Engineer: The target is a cyanophage baseplate Pam3 plug gp18 domain-containing protein from Bacillales: MGRVIEIKKNMIPYRFEIVLCSELFSFLVDYNAVSDSFSVDLYKDQELIVSGEQLVYGSPLFADFSDTRLPSVDLIPCDEANNETVVTWSNLSESVFLFVVEKDGAL

The starting nanobody is: QVQLVESGGGLVQAGGSLRLSCAASGFTVSSHLMAWYRQAPGKEREWVAAIFGPKGITKYADSVKGRFTISRDNAKNTVYLQMNSLKPEDTAVYYCYVFPGSFYWGQGTQVTVSA

Folding the sequences together gives this model.
């Protein structure tokens, strides 16, 4: 199993920094209790790149953006057992995690 | 041992169709998240579509929605990508991917769409 990013849901809303592809990024994580959904704002060099990106099971974060400042990884909400189909408060950081798929390795 | 073998690529005129296949061995496709990626010359590998869950839930990149369909045949342990209304910008090497881990990439199949 590859690298995962753990969201500390009991700290939401919160910001954390992480190195992806040798570059430093900052994530601001939030939760909408009405829709039972999580969102991420992505920063690089204190600049907001993406606002309100929703965590959607099986879909890479930022997949529909073509900004060159985005990290060369896919971050996919998923569970190892393939038993879940959605991201919820109850399953995030329990069975569902952000899995890292590296895109910039040699072919 | 896990193996992925892509096939079905080729040269096609814009507006045409192709169906790619990804034959899997060493694991059961219905028990994993299966995805297609593609890489055009000079660009990084990009996610195209995924299929997961027991009922076969599908997700697509915006650039291919309505034109591409991911599917699987569990009896043949094979994943497909039906590509319709092809455009020159779809030209790329297409890769099959199995979760977990990036080391489960297939070898790729070339799709070339001429104007």
């Amino acid at each position: 199993m590859g690298r995962v990013i753990e969201i500390k849901k009991n700290m939401i809303p919160y910001r954390f920094e992480i190195v992806l592809c040798s570059e430093l990024f900052s994530f601001l994580v939030d939760y909408n209790a009405v829709s039972d959904s999580f969102s991420v704002d992505l920063y690089k060099d204190q600049e907001l790149i993406v606002s309100g990106e929703q965590l959607v099971y099986g879909s890479p974060l930022f997949a529909d953006f073509s900004d060159t400042r985005l990290p060369s990884v896919d971050l996919i909400p998923c569970d190892e057992a393939n038993n879940e189909t959605v991201v919820t408060w109850s399953n995030l950081s329990e069975s569902v995690f952000l899995f890292v798929v590296e895109k910039d390795g040699a072919l | 041992q896990v193996q992925l073998v892509e096939s079905g690529g080729g040269l096609v005129q814009a507006g045409g169709s192709l169906r790619l296949s990804c034959a899997a061995s060493g694991f059961t496709v219905s028990s994993h998240l299966m995805a297609w990626y593609r890489q055009a010359p000079g660009k990084e590998r990009e996610w195209v579509a995924a299929i997961f869950g027991p009922k076969g839930i599908t997700k697509y990149a915006d650039s291919v929605k309505g034109r591409f369909t991911i599917s699987r045949d569990n009896a043949k342990n094979t994943v497909y990508l039906q590509m319709n209304s092809l455009k020159p910008e779809d030209t790329a090497v297409y890769y099959c991917y199995v979760f977990p881990g990036s080391f489960y990439w297939g070898q790729g199949t070339q799709v070339t769409v001429s104007a």

How does it sit?

Analyst: The structures are predictions, and each outcome comes from comparing modelled interfaces, with nothing measured. Numbering is sequential along each chain.

The binder leans heavily on its framework. Its Tyr37 hydrogen-bonds to target Asp74, its Glu44 hydrogen-bonds to Ser72 and forms a salt bridge with Lys103, and its Trp47 rests on Pro60. Binder Asp62 makes a backbone hydrogen bond with target Asp64, despite their like charges. In CDR2, Phe52 lies against target Tyr57, Gly58 and Thr85, and Ile57 also meets Thr85. In CDR3, Tyr97 touches target Val101.

Engineer: What does S30T/F52L do, in CDR1 and CDR2?

Analyst: It underperforms the start in silico. Binder Ser30 only grazes target Asn82, whereas Phe52 covers a broad patch. Leucine may be a poor substitute for that flat ring, but the mutant cannot be placed reliably, and neither mutation is seen alone.

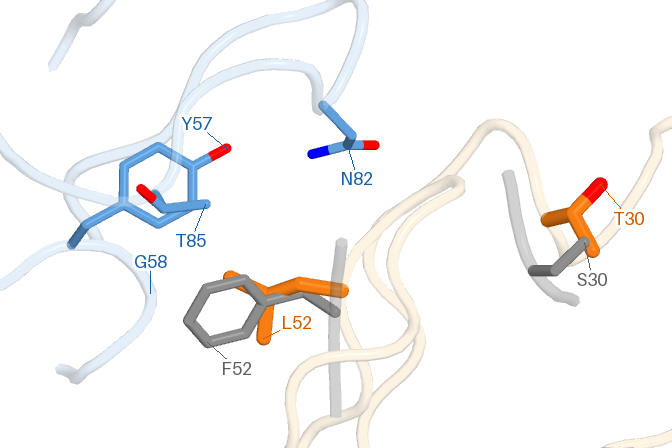
S30T/F52L near target Tyr57, Gly58, Asn82 and Thr85, with old side chains gray, new ones orange and target residues blue. In every panel, a dashed line is a polar contact in that particular model; some don't hold up in repeat predictions, and the text doesn't count them.

Engineer: And H32K/A50S, in the same loops?

Analyst: The calculation favors it, and it becomes the baseline. Binder Ala50 hardly reaches target Gly58, but serine's hydroxyl hydrogen-bonds to that residue's backbone. Binder Lys32, like the histidine, skims target Asn82, and now Glu80 too. The binder's Trp47 gains target Ser59, while its Glu44 stops packing against Lys103. The hydrogen bond is a plausible cause, though the mutations share the credit.

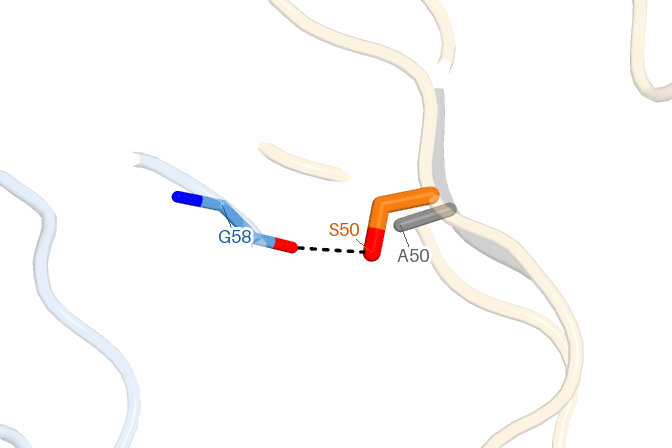
A50S beside target Gly58.

Engineer: What about I57D in CDR2 with S102E in CDR3?

Analyst: I57D/S102E outperforms the baseline in silico and is carried forward. Binder Asp57 sits against target Thr85 as isoleucine does, and neither residue at binder position 102 holds a lasting contact. Binder Gly53 gains a backbone hydrogen bond to target Asn82, so the benefit may be indirect.

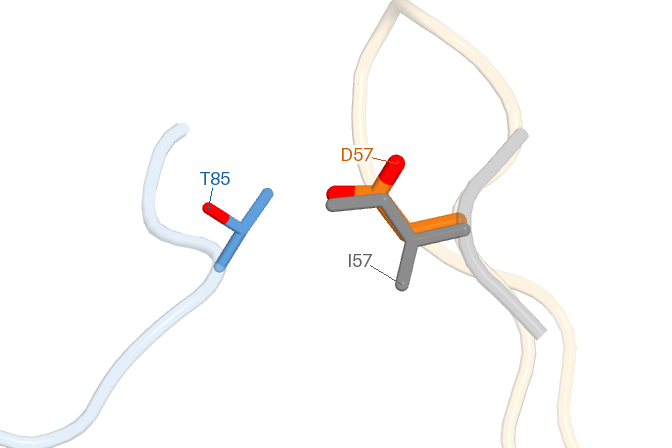
I57D beside target Thr85.

Engineer: How does F99I fare in CDR3?

Analyst: It is favored by the calculation and joins the baseline. The binder's phenylalanine contacts target Ile76 and Val101. Isoleucine keeps these and adds Cys78 and the target's own Phe99, suggesting that a compact, branched side chain fits these hydrophobic strands better than a ring. Binder Glu102 also picks up a hydrogen bond to the backbone of target Gly2.

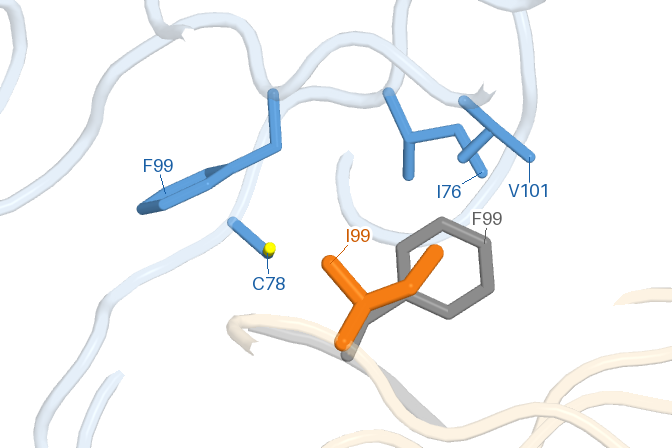
F99I among target Ile76, Cys78, Phe99 and Val101.

Engineer: What happens with K32L/S50N?

Analyst: It underperforms by a wide margin in silico. Binder Leu32 still skims target Glu80 and Asn82, and Asn50 still bonds to the Gly58 backbone. However, binder Trp47, Asp57 and Lys59 lose their hold on target Ser59, Thr85 and Val56, respectively. The larger asparagine may push its neighbours away, or the lysine's charge near Glu80 may be missed.

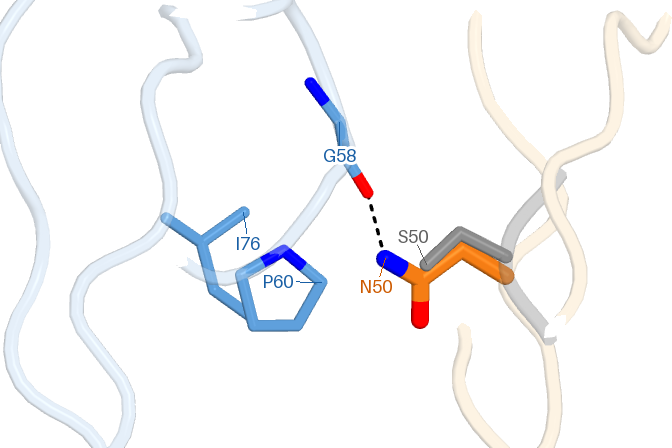
S50N with target Gly58, Pro60 and Ile76.

Engineer: And S31Y/G53P, in CDR1 and CDR2?

Analyst: The calculation strongly disfavors it. Binder Tyr31 stays peripheral, like the serine. Pro53 leans on target Asn82 without glycine's backbone hydrogen bond, and proline has no amide hydrogen to donate. Binder Ser30 also loses its bond to Asn82, and Leu33 leaves target Cys78. New hydrogen bonds from binder Lys32, Leu33 and Lys59 apparently fail to compensate.

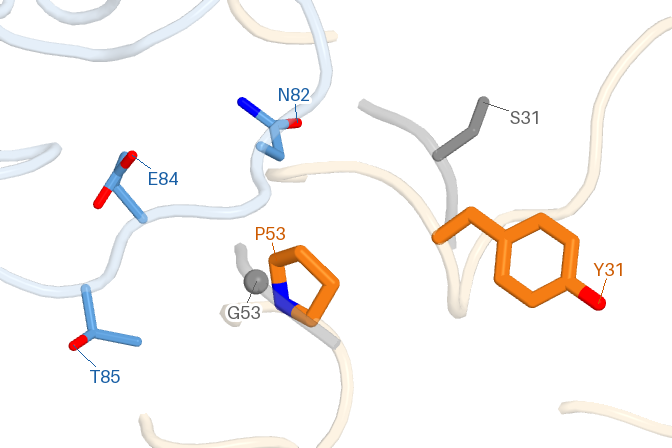
S31Y/G53P near target Asn82, Glu84 and Thr85.

Engineer: What does Y104F do in CDR3?

Analyst: The calculation is indifferent, so the baseline stays. Either ring rests on target Leu107, suggesting that the hydroxyl is dispensable. Binder Glu102 loses its bond to target Gly2 at no evident cost.

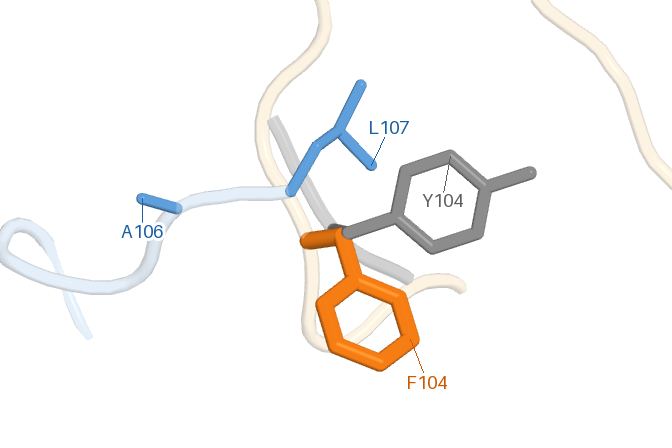
Y104F beside target Ala106 and Leu107.

Engineer: How about G53Y/K59Y, both in CDR2?

Analyst: In silico it underperforms badly. The baseline has binder Gly53 bonded to target Asn82 and Lys59 lying along target Val56 and Ser59. The rings might crowd these loops, but with no trustworthy placement for the mutant, that is a guess.

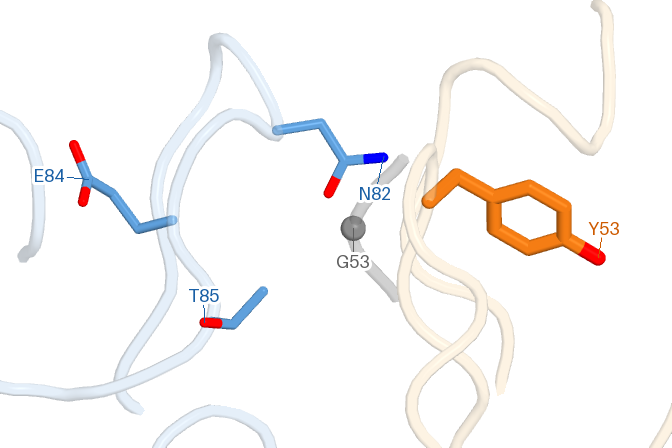
G53Y near target Asn82, Glu84 and Thr85.

Engineer: And P100I/Y104W in CDR3?

Analyst: That design is heavily disfavored by the calculation. Binder Pro100 sits against target Glu80 and Phe99, and Tyr104 against Leu107, but neither replacement finds a stable partner. Binder Ser30 and Gly53 lose their bonds to target Asn82, and Asp57 leaves Thr85. Binder Leu33 now bonds to Asn82 and Phe103 meets target Gly2, which suggests a shifted pose.

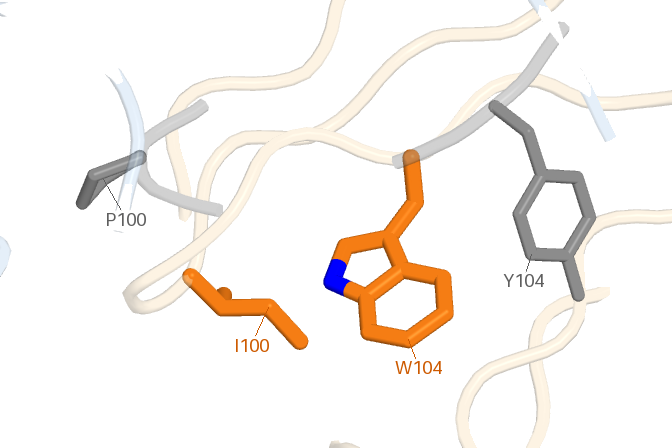
P100I/Y104W, with the old binder laid onto the new pose and no target residue close enough to draw.

Engineer: What about Y104L alone?

Analyst: It performs on a par with the baseline in silico. Leucine gives up tyrosine's contact with target Leu107, and binder Glu102 releases target Gly2, so both contacts seem to contribute little.

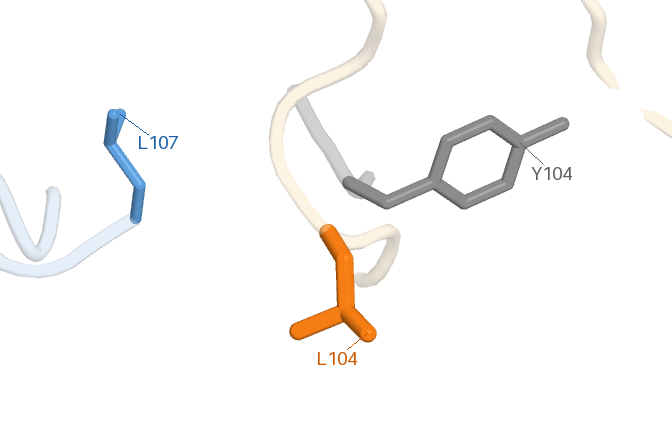
Y104L near target Leu107.

Engineer: And next door, F103V?

Analyst: The calculation has no preference. Binder Phe103 only brushes target Leu107, and valine brushes Ala106 instead, so there is probably little packing to lose. Binder Glu102 again drops its bond to target Gly2.

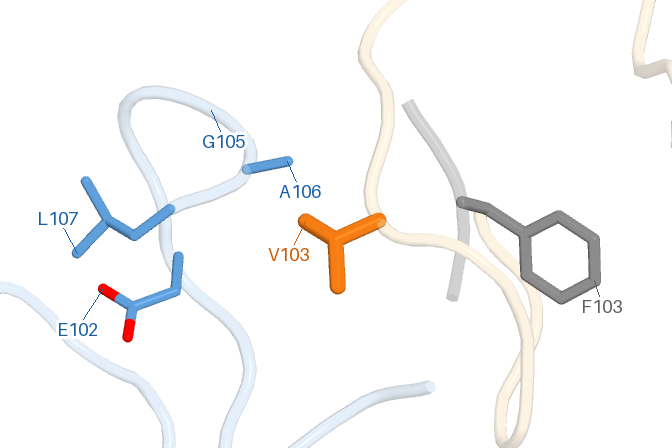
F103V near target Glu102, Gly105, Ala106 and Leu107.

Engineer: What does S30D/S31D do in CDR1?

Analyst: It comes out level in silico. Binder position 30 keeps its hydrogen bond to target Asn82, probably because it uses the backbone. Position 31 still just grazes target Glu80, Ala81 and Asn82, perhaps too loosely for the added charge to matter.

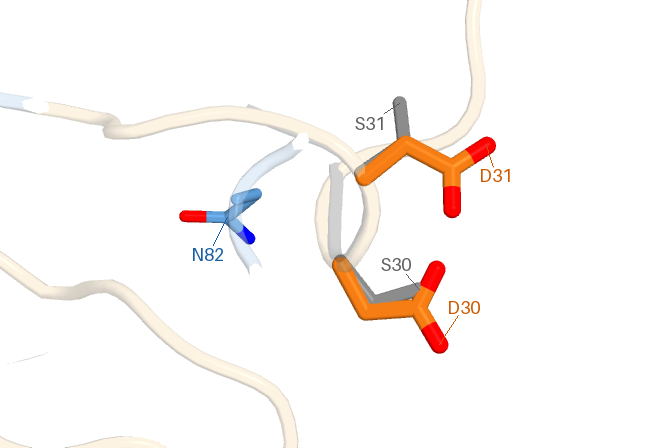
S30D/S31D beside target Asn82.

Engineer: How does G53S/D57Y fare?

Analyst: It is neither favored nor disfavored. Binder Ser53 preserves the backbone bond to target Asn82, and Tyr57 takes aspartate's place against Thr85, so that site does not seem to need a charge. Binder Trp105 adds a contact with target Gly105, without apparent benefit.

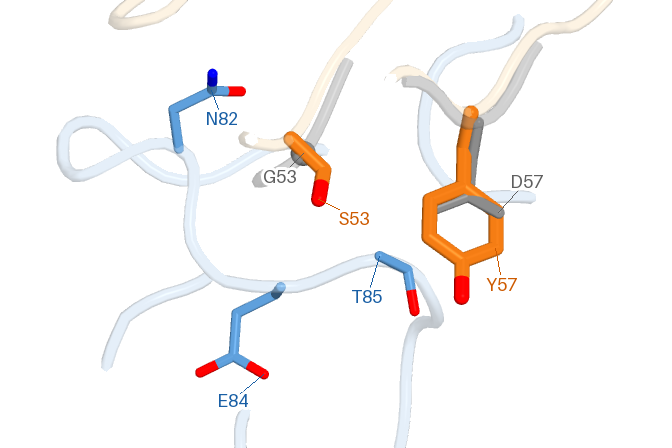
G53S/D57Y near target Asn82, Glu84 and Thr85.

Engineer: And G53K/Y104W?

Analyst: The calculation disfavors it. Binder Lys53 keeps the bond to target Asn82, lies along Asn82, Asn83 and Thr85, and bonds to the Asn83 backbone. Yet binder Asp57 loses Thr85, Glu102 loses target Gly2, and Trp104 has no regular partner. Other designs tolerate such losses, so the contacts don't explain the result or show which mutation causes it.

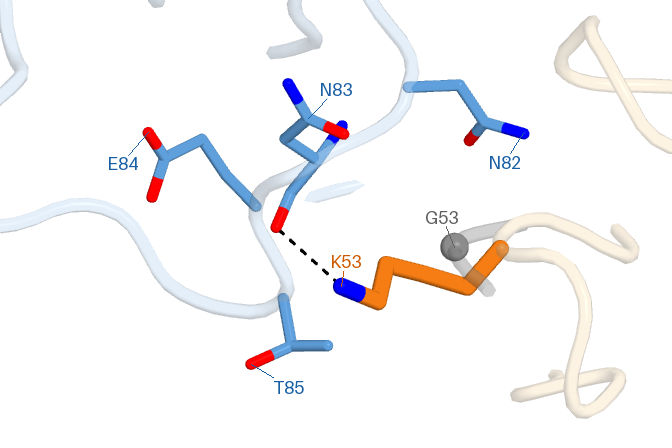
G53K with target Asn82, Asn83, Glu84 and Thr85.

Engineer: What about P100L by itself?

Analyst: It greatly underperforms in silico. Leucine loses proline's contacts with target Glu80 and Phe99. As with P100I/Y104W, binder Ser30 and Gly53 release target Asn82, and Asp57 leaves Thr85, while binder Leu33 meets Asn82 and Gly101 and Phe103 meet target Gly2. Replacing the proline is enough to cause this, perhaps because its rigid ring shapes CDR3 and so seats the other loops.

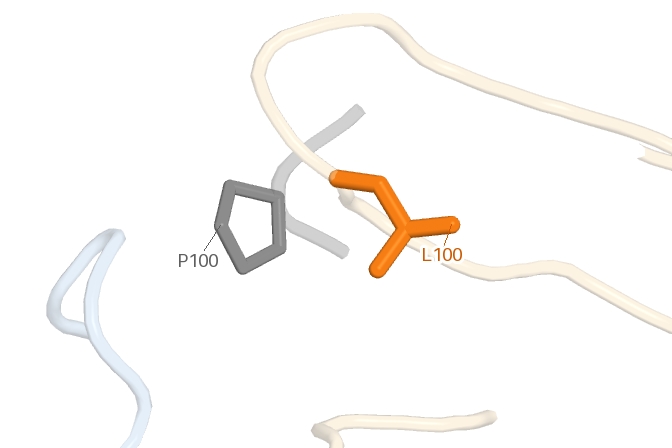
P100L, with the old binder laid onto the new pose and no target residue within drawing range.

Engineer: And its neighbour, G101A?

Analyst: The calculation rates it about even. Glycine and alanine both just skim target Gly2, so there seems to be room for a methyl group, although binder Glu102 loses its bond there.

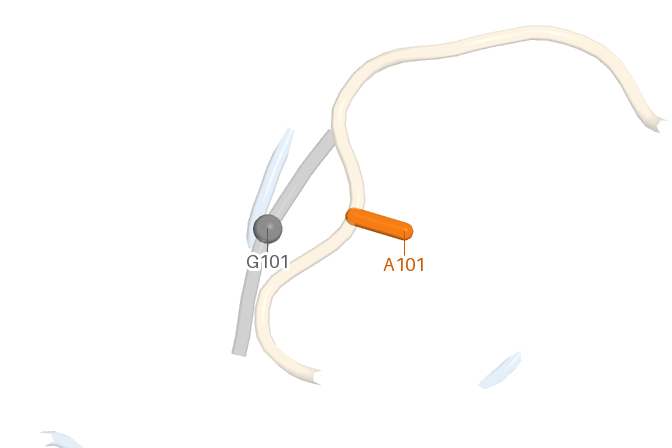
G101A, with no target residue near enough to draw.

Engineer: What does G53S/Y104K do?

Analyst: It roughly matches the baseline in silico. Binder Ser53 retains the bond to target Asn82, while Lys104 gives up Leu107. Binder Asp57, Asp62 and Glu102 also lose their respective links to target Thr85, Asp64 and Gly2, with little apparent effect.

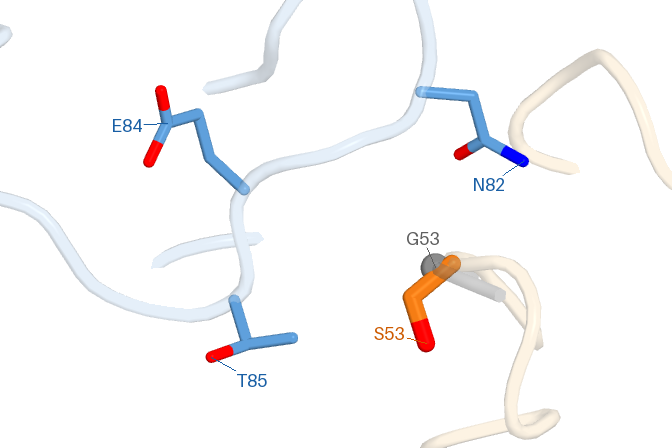
G53S near target Asn82, Glu84 and Thr85.

Engineer: Which design is best overall?

Analyst: H32K/A50S/I57D/F99I/S102E, which far outperforms the start in silico and has a confidently predicted interface: QVQLVESGGGLVQAGGSLRLSCAASGFTVSSKLMAWYRQAPGKEREWVASIFGPKGDTKYADSVKGRFTISRDNAKNTVYLQMNSLKPEDTAVYYCYVIPGEFYWGQGTQVTVSA

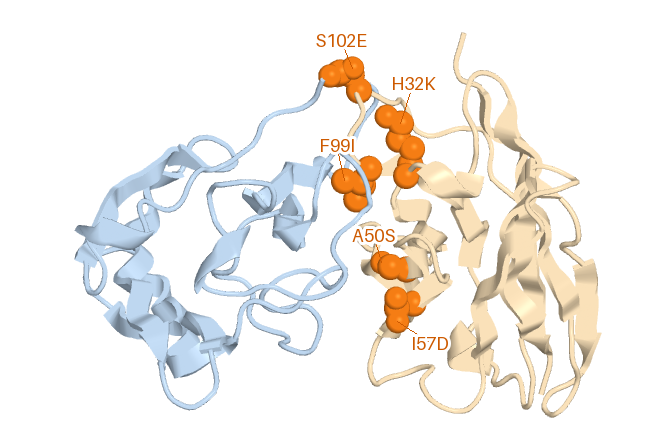
The final complex, with the target pale blue, the binder pale orange and side chains that differ from the start as orange spheres.

Engineer: So what does this target want from a binder?

Analyst: The predictions favor hydrophobic packing on its strands at Ile76, Cys78, Phe99 and Val101, with isoleucine at binder position 99 and proline at 100. They also favor backbone hydrogen bonds to target Asn82 from binder positions 30 and 53, the latter glycine or serine.

Along the target's Val56 to Pro60 loop, the preferred binder residues are Ser50, Phe52 and Lys59, with Lys32 near target Glu80, though the evidence for each comes from paired mutations. Framework Tyr37, Glu44 and Trp47 maintain their grip on target Asp74, Lys103 and Pro60, but are never varied.

Binder positions 30, 31, 57, 101, 103 and 104 accept some substitutions without predicted gain. The calculation argues most clearly against replacing Pro100. It also disfavors the designs with proline or a bulky residue at 53, the K32L/S50N pair, and the design that gives up the ring at 52.